A nanobody against ribosomal protein S6e

The surface this nanobody covers is a small hydrophobic patch, built from short helices and edged by charged loops, on the 30S ribosomal protein S6e of an unclassified Diapherotrites archaeon. Every structure and binding outcome here is a computed prediction, and none comes from an experiment.

Target sequence: MIVNLANPKTKKTYNVKTEGLVFIGRKLGETVDLNVINLKGEGQITGGSTKTGSPMVPFVTGSIQKKVLLSKGLAFKSRFKGEKKRRTVFGNTINEKVEQVNMKIVKIDHSVNLDELFPQKKKEEKK

Starting nanobody: DVQLQESGGGLVQAGGSLRLSCAASGSIDSFNLMGWWRQAPGKEREFVARIDKFGDIVLADSVKGRFTISIDSAENTLALQMNRLKPEDTAVYYCFAYRQNKYWGQGTQVTVSS

Folding the sequences together gives this model.
């Protein structure tokens, strides 16, 4: 599993590789202790997606895949008025099908150096 | 090397109860997560219940209100109390533990007759 850990103060995002089972049962919007990824702090779960790319949504309860009819969102610019699309989404509760989790840092201990632990030079790691 | 050993499986009538136990070699408090998965004949292994080292518990929707998971640190065991059993609960139940690696027990058969 990949945790996309955002620091809203620095506007930096870190990709943290972890065992996904540690997040089973956590929900969108939940603030969790970052000790589950070996960090001293707290983070809020803001989103996620499954291995098949289905996004997690807050309006579907549980760890279920569901086809829903979506309309234009506030930030979404539709191609025509009244456009609706059926999309496969995942519920608000993490299970083993979730591949990515988005988090924002709520609190981080001053001793934690995220840039040292998670270098921003991801392209050099592809060697 | 962690070894997990399940016990407490067996045959029970629908509506009955069973208590599964999982003994771990080494300290059970050292795991980040422990839980129970089950596999019915011809089906994929499915999640049943888990508890993490912070005491957070999650149950599959199909067992909520019927099953209870707990850790006894003094006895070094993980337990699954299964109440109001249904024929659909018939499966091999596997104890699972995670630290750096994933560890599985050998499984215990639970059979619920109608």
């Amino acid at each position: 599993m990949i945790v996309n850990l955002a620091n809203p103060k620095t506007k930096k995002t870190y990709n943290v590789k972890t065992e996904g089972l540690v997040f089973i049962g956590r929900k969108l919007g939940e603030t969790v202790d970052l000790n589950v990824i070996n960090l001293k702090g707290e983070g809020q779960i803001t989103g996620g997606s499954t291995k098949t790319g289905s996004p997690m949504v807050p309006f579907v309860t549980g760890s279920i895949q569901k086809k829903v009819l979506l309309s234009k969102g506030l930030a979404f610019k539709s191609r025509f008025k009244g456009e609706k699309k059926r999309r496969t989404v995942f519920g608000n509760t993490i299970n083993e099908k979730v591949e990515q989790v988005n988090m924002k840092i709520v609190k981080i201990d001053h001793s934690v150096n995220l840039d040292e632990l998670f270098p921003q030079k991801k392209k050099e790691e592809k060697k | 090397d962690v070894q997990l050993q399940e016990s407490g499986g067996g045959l029970v009538q629908a509506g009955g109860s069973l208590r599964l136990s999982c003994a771990a070699s080494g300290s059970i408090d050292s795991f980040n997560l422990m839980g129970w998965w089950r596999q019915a004949p011809g089906k994929e292994r499915e999640f049943v219940a888990r508890i993490d080292k912070f005491g957070d518990i999650v149950l599959a929707d199909s067992v909520k209100g019927r099953f209870t998971i707990s850790i006894d640190s003094a006895e070094n065991t993980l337990a699954l109390q299964m109440n109001r059993l249904k024929p659909e609960d018939t499966a091999v139940y596997y104890c699972f533990a995670y630290r750096q690696n994933k560890y599985w027990g050998q499984g215990t058969q639970v059979t619920v007759s109608s």

Numbering runs sequentially along each chain, without an antibody scheme. At the start, the binder's framework Trp37 and CDR3 Phe96 rest on target Leu21, while framework Phe47 covers target Ile24. In CDR2, Arg50 hydrogen-bonds to the backbone of target Ile24, Asp56 forms a salt bridge with target Arg26, and Phe54 and Val58 meet target Asn35 and Gly25, respectively. CDR3 also brings Tyr98 and Lys102 against target Glu19. Each mutant is made from, and compared with, the best binder so far, which I call the reference.

Leu33Lys makes predicted binding weaker. This CDR1 leucine only grazes target Leu21 and Val22, yet with lysine the binder has no reliable placement. A charge is probably costly so close to two hydrophobic side chains.

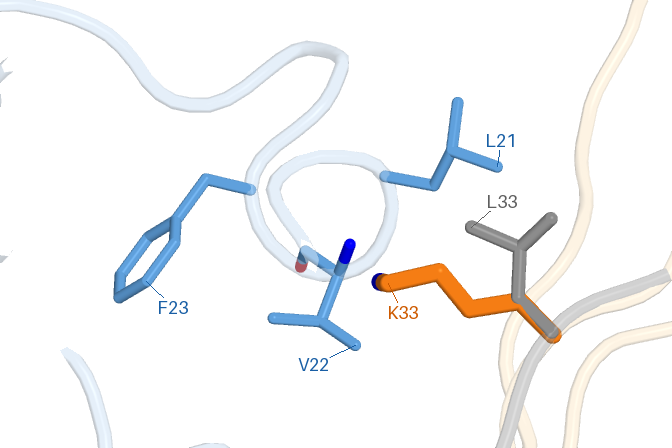
Leu33Lys laid onto the earlier pose beside target Leu21, Val22 and Phe23, with the old side chain gray, the new one orange and the target's residues blue. In every panel, a dashed line is a polar contact in that particular model; the text goes by what most predictions agree on, which may be fewer bonds.

As far as modelled binding goes, Asn32Leu with Arg99Asn is beneficial, and this mutant becomes the reference. Asn32 in CDR1 has no steady partner, whereas leucine reaches target Val36. Binder Asp52 now meets that valine too, and binder Trp37 gains target Ile24. Position 99 in CDR3 makes no lasting contact either way, so the leucine is the likelier cause, though the mutations are not tested apart.

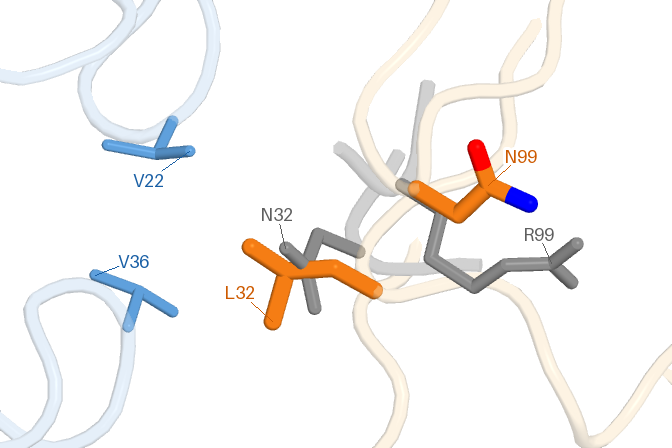
Asn32Leu and Arg99Asn, with target Val22 and Val36.

Relative to the reference, Arg50Phe, Asp52Leu, Phe96Leu and Tyr98Lys together greatly weaken the computed association. The original residues engage the target's Val22 backbone, Val36, Leu21 and Glu19, respectively, and the mutant finds no convincing pose. With so much disturbed, I cannot apportion the blame.

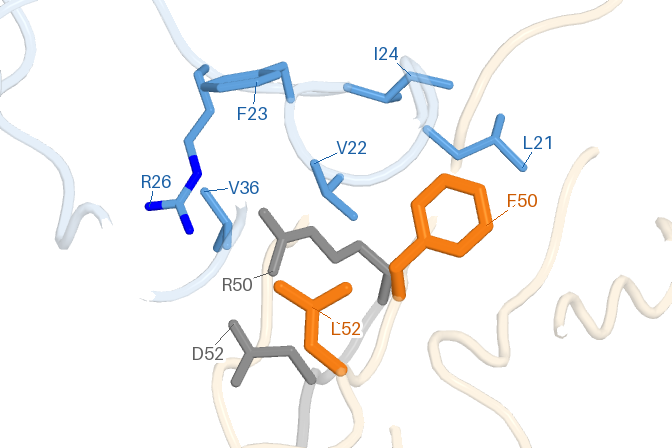
Arg50Phe and Asp52Leu, with target Leu21 through Ile24, Arg26 and Val36.

The sequence containing Phe96Tyr is predicted to bind far more loosely. Phenylalanine lies against target Leu21, and adding a single hydroxyl leaves the docking uncertain. I suspect the site offers that group neither room nor a hydrogen-bond partner.

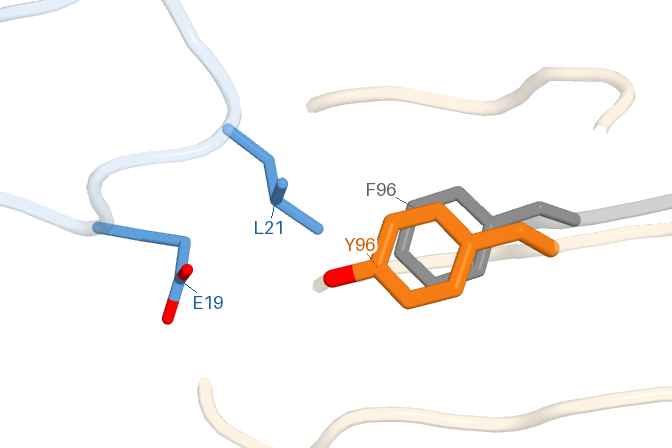
Phe96Tyr, with target Glu19 and Leu21.

Judged against the reference, the Ile28Val mutant's modelled hold is about the same. Neither side chain at this CDR1 position keeps contact with the target, so losing a methyl group plausibly matters little. The reference keeps isoleucine.

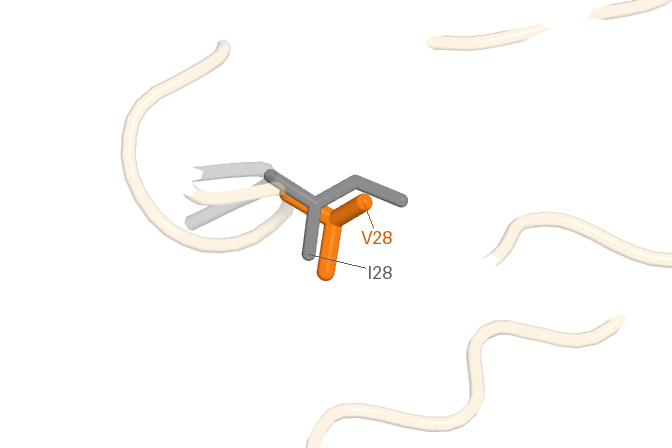
Ile28Val, with no target residue close enough to draw.

For Leu33Ile, Arg50Leu, Phe54Val and Val58Asn together, the prediction is sharply reduced binding. In the reference, binder Phe54 covers target Asn35 and Val36, and binder Val58 lies along target Gly25 and Arg26. Shrinking one and making the other polar, while also removing the arginine's hydrogen bond, probably strips CDR2 of its grip. No dependable pose remains.

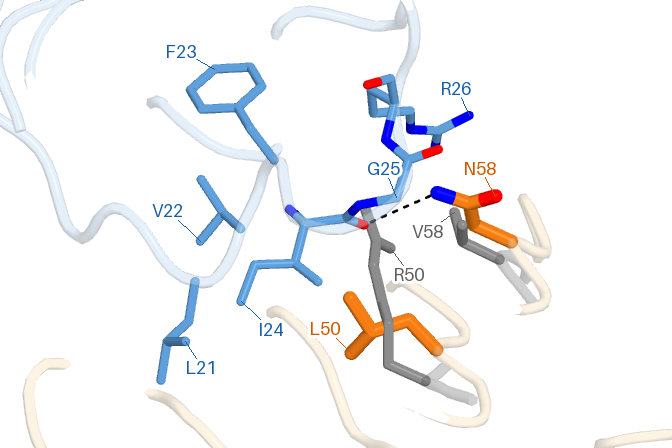
Val58Asn and Arg50Leu, with target Leu21 through Arg26.

Asp56Tyr makes computed binding much weaker. Aspartate pairs with target Arg26, and the tyrosine mutant cannot be placed with confidence. Besides supplying a salt bridge, the carboxylate may ease the repulsion between that arginine and the binder's nearby Arg50.

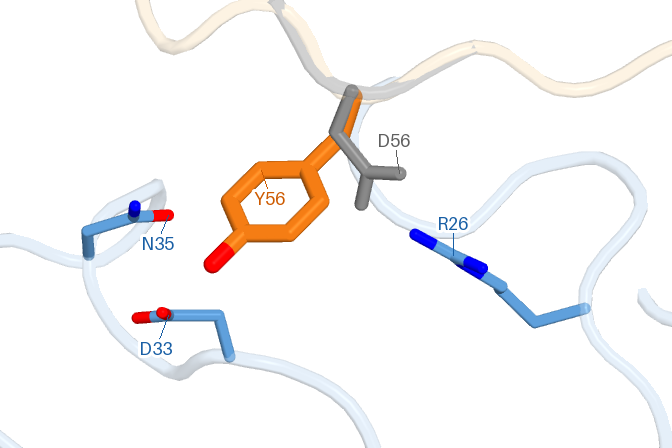
Asp56Tyr laid onto the earlier pose, with target Arg26, Asp33 and Asn35.

For predicted binding, Arg50Ser is highly detrimental. Serine removes the like charge near target Arg26, but is probably too short to reach the backbone of target Val22, and the complex becomes poorly defined. The arginine's contacts seem worth more than its repulsion costs.

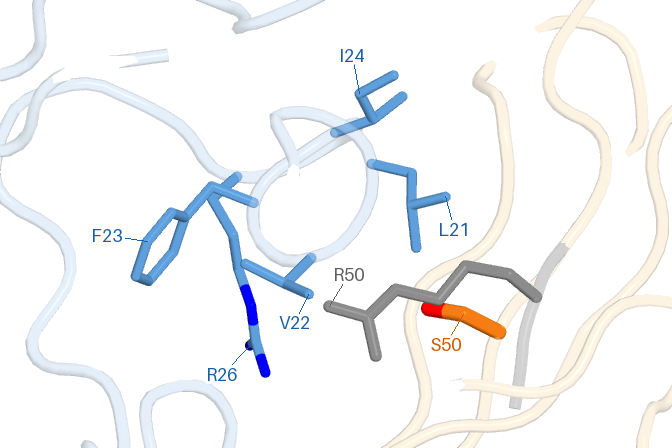
Arg50Ser, with target Leu21 through Ile24 and Arg26.

Compared with the reference, Phe54Thr greatly weakens the modelled association. The ring spans target Asn35 and Val36, and without it no clear binding mode emerges. A short, branched threonine presumably cannot cover the same surface.

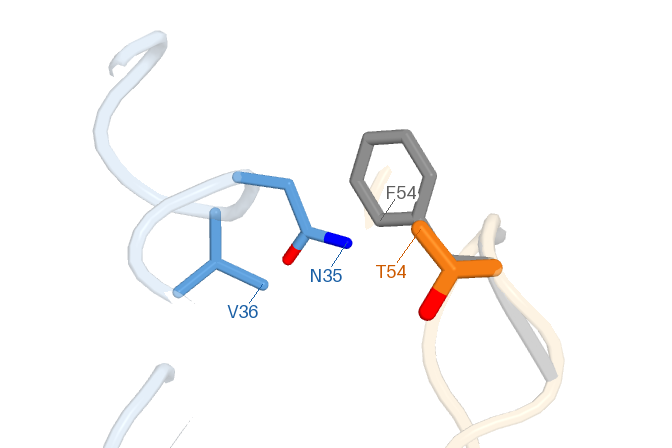
Phe54Thr laid onto the earlier pose, with target Asn35 and Val36.

The mutant carrying Leu32Tyr, Asp52Met, Phe54Tyr and Val58Asp is expected to bind far more loosely. The first three positions all touch target Val36, so enlarging them together may crowd it, while aspartate puts a charge where valine lies against target Gly25 and Arg26. With no trustworthy pose, either explanation is conjecture.

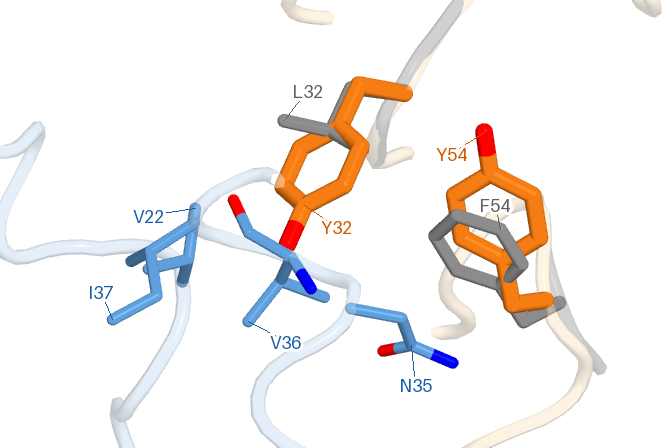
Leu32Tyr and Phe54Tyr laid onto the earlier pose, with target Val22, Asn35, Val36 and Ile37.

With Ile28Val, Asp52Glu, Phe54Tyr and Gln100Leu, the predicted hold is firmer, and all four pass into the reference. Glu52, a methylene longer than aspartate, forms a salt bridge with target Arg26 while staying against target Val36. Tyr54 keeps target Asn35 but leaves the valine, Leu100 in CDR3 brushes target Asn38, and Val28 still has no partner.

Elsewhere, binder Leu33 and Tyr98 settle onto target Val22, and binder Arg50 regains the backbone of target Ile24. Binder Trp37 loses that isoleucine, and framework Glu44 loses a salt bridge to target Lys97. The new charge pair is an attractive explanation for the gain, but no mutant isolates it. Tyrosine at 54 is at least tolerable in this company.

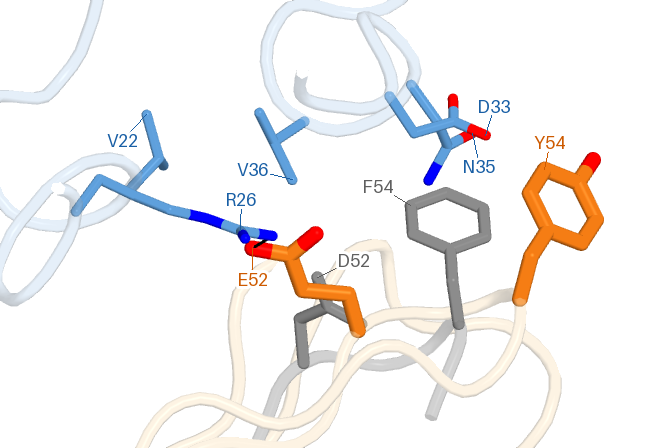
Asp52Glu and Phe54Tyr, with target Val22, Arg26, Asp33, Asn35 and Val36.

For Leu33Ile with Lys53Pro, the predicted result is much reduced binding. Leucine rests on target Val22 and the CDR2 lysine on target Asn35, whereas the mutant has no settled orientation. Proline could distort the loop, or isoleucine's branch near the backbone could fit poorly.

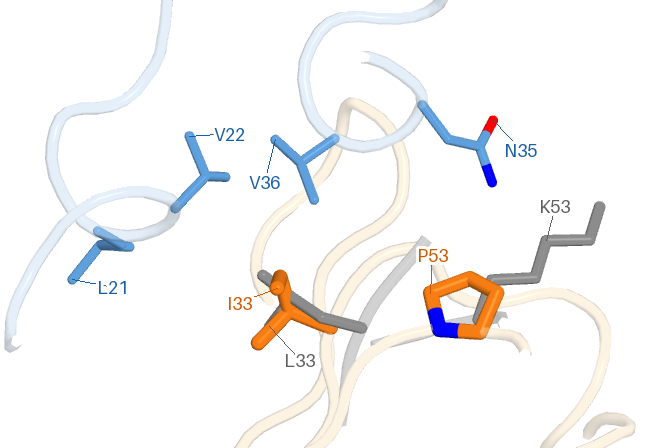
Leu33Ile and Lys53Pro, with target Leu21, Val22, Asn35 and Val36.

Arg50Met makes modelled binding far weaker. The arginine now hydrogen-bonds to the backbone of both target Val22 and Ile24. Methionine keeps much of its length but has no side-chain donor, and gives no reliable pose. Taken with the serine mutant, this suggests that the guanidinium group itself matters.

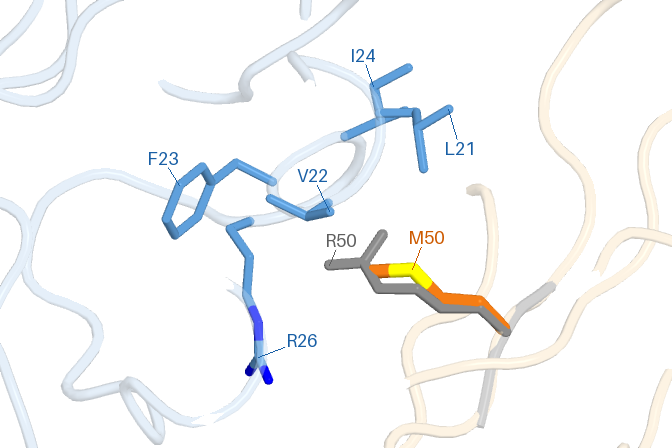
Arg50Met laid onto the earlier pose, with target Leu21 through Ile24 and Arg26.

In terms of computed binding, Lys102Ser is strongly detrimental. Lysine lies across target Glu19 and Leu21 and forms a salt bridge with the glutamate, to which serine offers only a hydrogen bond. Binder Leu32 picks up target Val36 and binder Trp104 picks up target Leu21, but these apparently cannot replace the lost charge and reach.

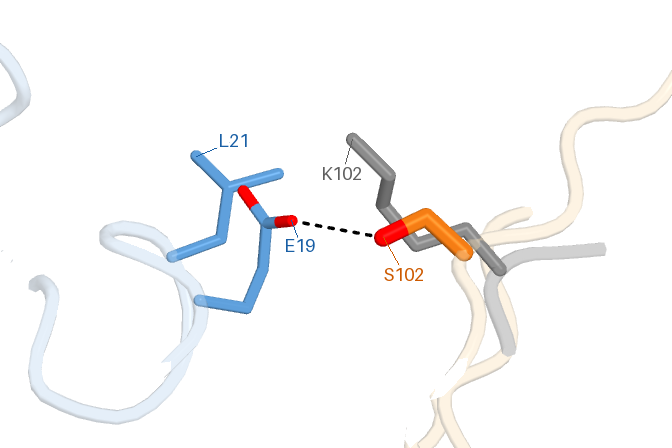
Lys102Ser, with target Glu19 and Leu21.

Relative to the reference, Val58Thr with Phe96Leu severely weakens the predicted association. Threonine keeps valine's shape but brings a hydroxyl toward target Gly25 and Arg26, while leucine removes the aromatic face from target Leu21. The binder's placement becomes uncertain, and either mutation could be responsible.

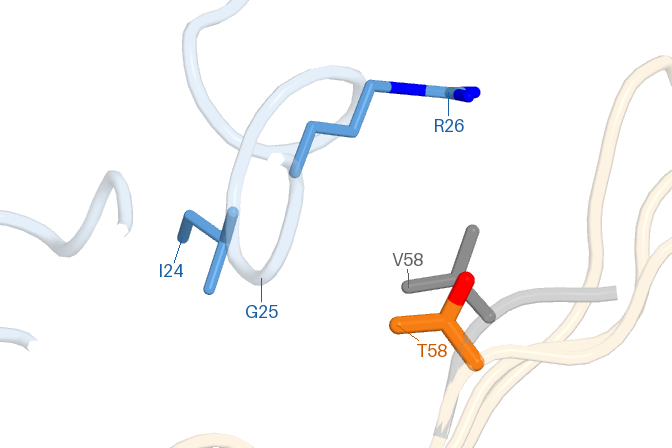
Val58Thr, with target Ile24, Gly25 and Arg26.

The sequence containing Leu33Ala is predicted to bind more tightly, and it becomes the reference. Alanine only skims target Val22, but binder Arg50 now lies against that valine and adds a hydrogen bond to the backbone of target Leu21. Binder Trp104 gains contact with that leucine as binder Lys102 loses it. My reading is that a small side chain lets its neighbors seat more closely, which the bulkier lysine and isoleucine would not allow.

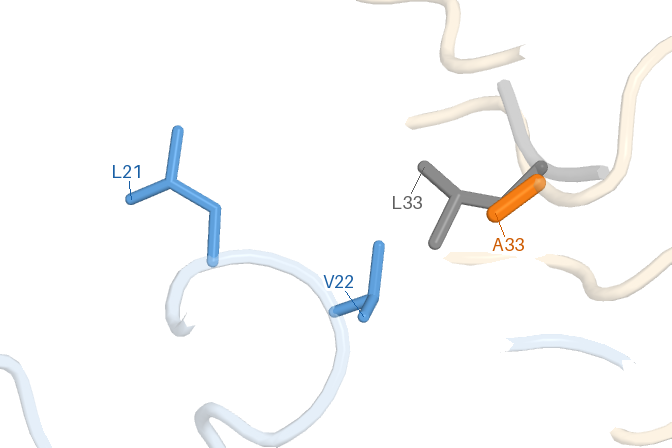
Leu33Ala, with target Leu21 and Val22.

Judged against the reference, the Phe96Gln mutant's computed hold is far looser. Glutamine scarcely reaches target Leu21, and binder Trp104 loses it as well. Binder Lys102 returns to that leucine and binder Trp37 to target Ile24, but a polar amide seems a poor substitute for a hydrophobic ring.

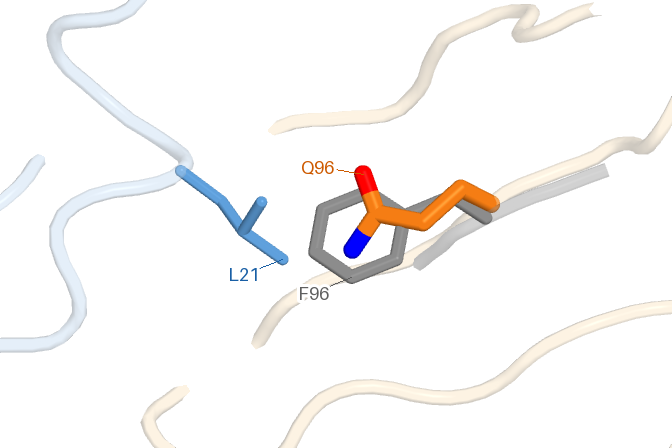
Phe96Gln, with target Leu21.

For Val58Pro with Tyr98Asp, the prediction is a large loss of binding. Valine sits against target Gly25 and Arg26 and tyrosine against target Glu19 and Val22, while the mutant yields no credible complex. Aspartate may repel the glutamate and proline may disrupt the binder's backbone, but their effects cannot be separated.

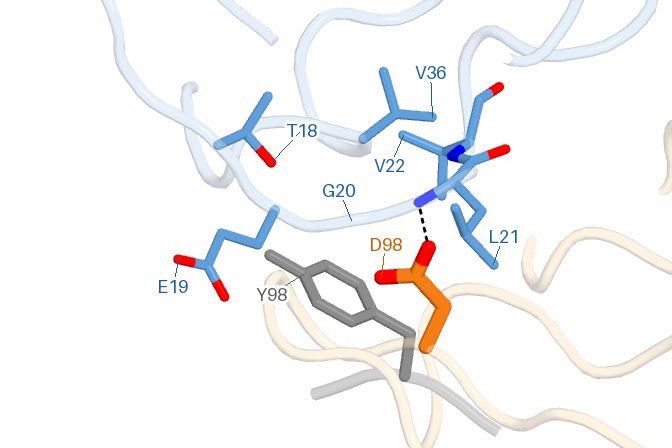
Tyr98Asp, with target Thr18 through Val22 and Val36.

The best design overall is the Leu33Ala mutant, which also carries Ile28Val, Asn32Leu, Asp52Glu, Phe54Tyr, Arg99Asn and Gln100Leu. It is predicted to bind far better than the starting nanobody, with a confidently modelled interface.

Final nanobody: DVQLQESGGGLVQAGGSLRLSCAASGSVDSFLAMGWWRQAPGKEREFVARIEKYGDIVLADSVKGRFTISIDSAENTLALQMNRLKPEDTAVYYCFAYNLNKYWGQGTQVTVSS

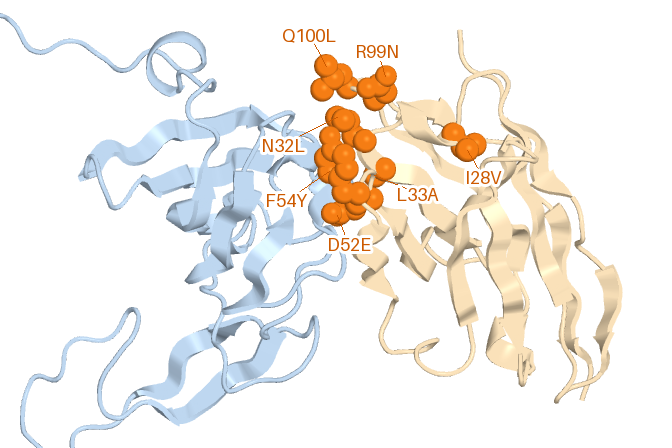
The whole final complex, with the target pale blue, the binder pale orange and the side chains that differ from the start as orange spheres.

The predictions favor a binder that covers target Leu21 and Ile24 with aromatic side chains, using Trp37, Phe96 and Trp104 on the former and Phe47 on the latter. Of these, only position 96 is varied, and it clearly prefers phenylalanine to tyrosine or glutamine. The target backbone at Leu21, Val22 and Ile24 is best served by the long hydrogen-bond donor Arg50, with a small alanine nearby at binder position 33.

Around the rim, the models favor complementary charges: binder Asp56 and probably Glu52 facing target Arg26, and binder Lys102 facing target Glu19. Framework Asp61 also pairs with target Lys27, though its contribution is untested. An aromatic ring at binder position 54 suits target Asn35. Binder Leu32, Val58 and Tyr98 look worth keeping, on the weaker evidence of combined mutations. The changes to avoid are a lysine at 33, polar groups at 96, a small residue at 54, and any that remove the backbone hydrogen bonds from 50 or the salt bridges from 56 and 102.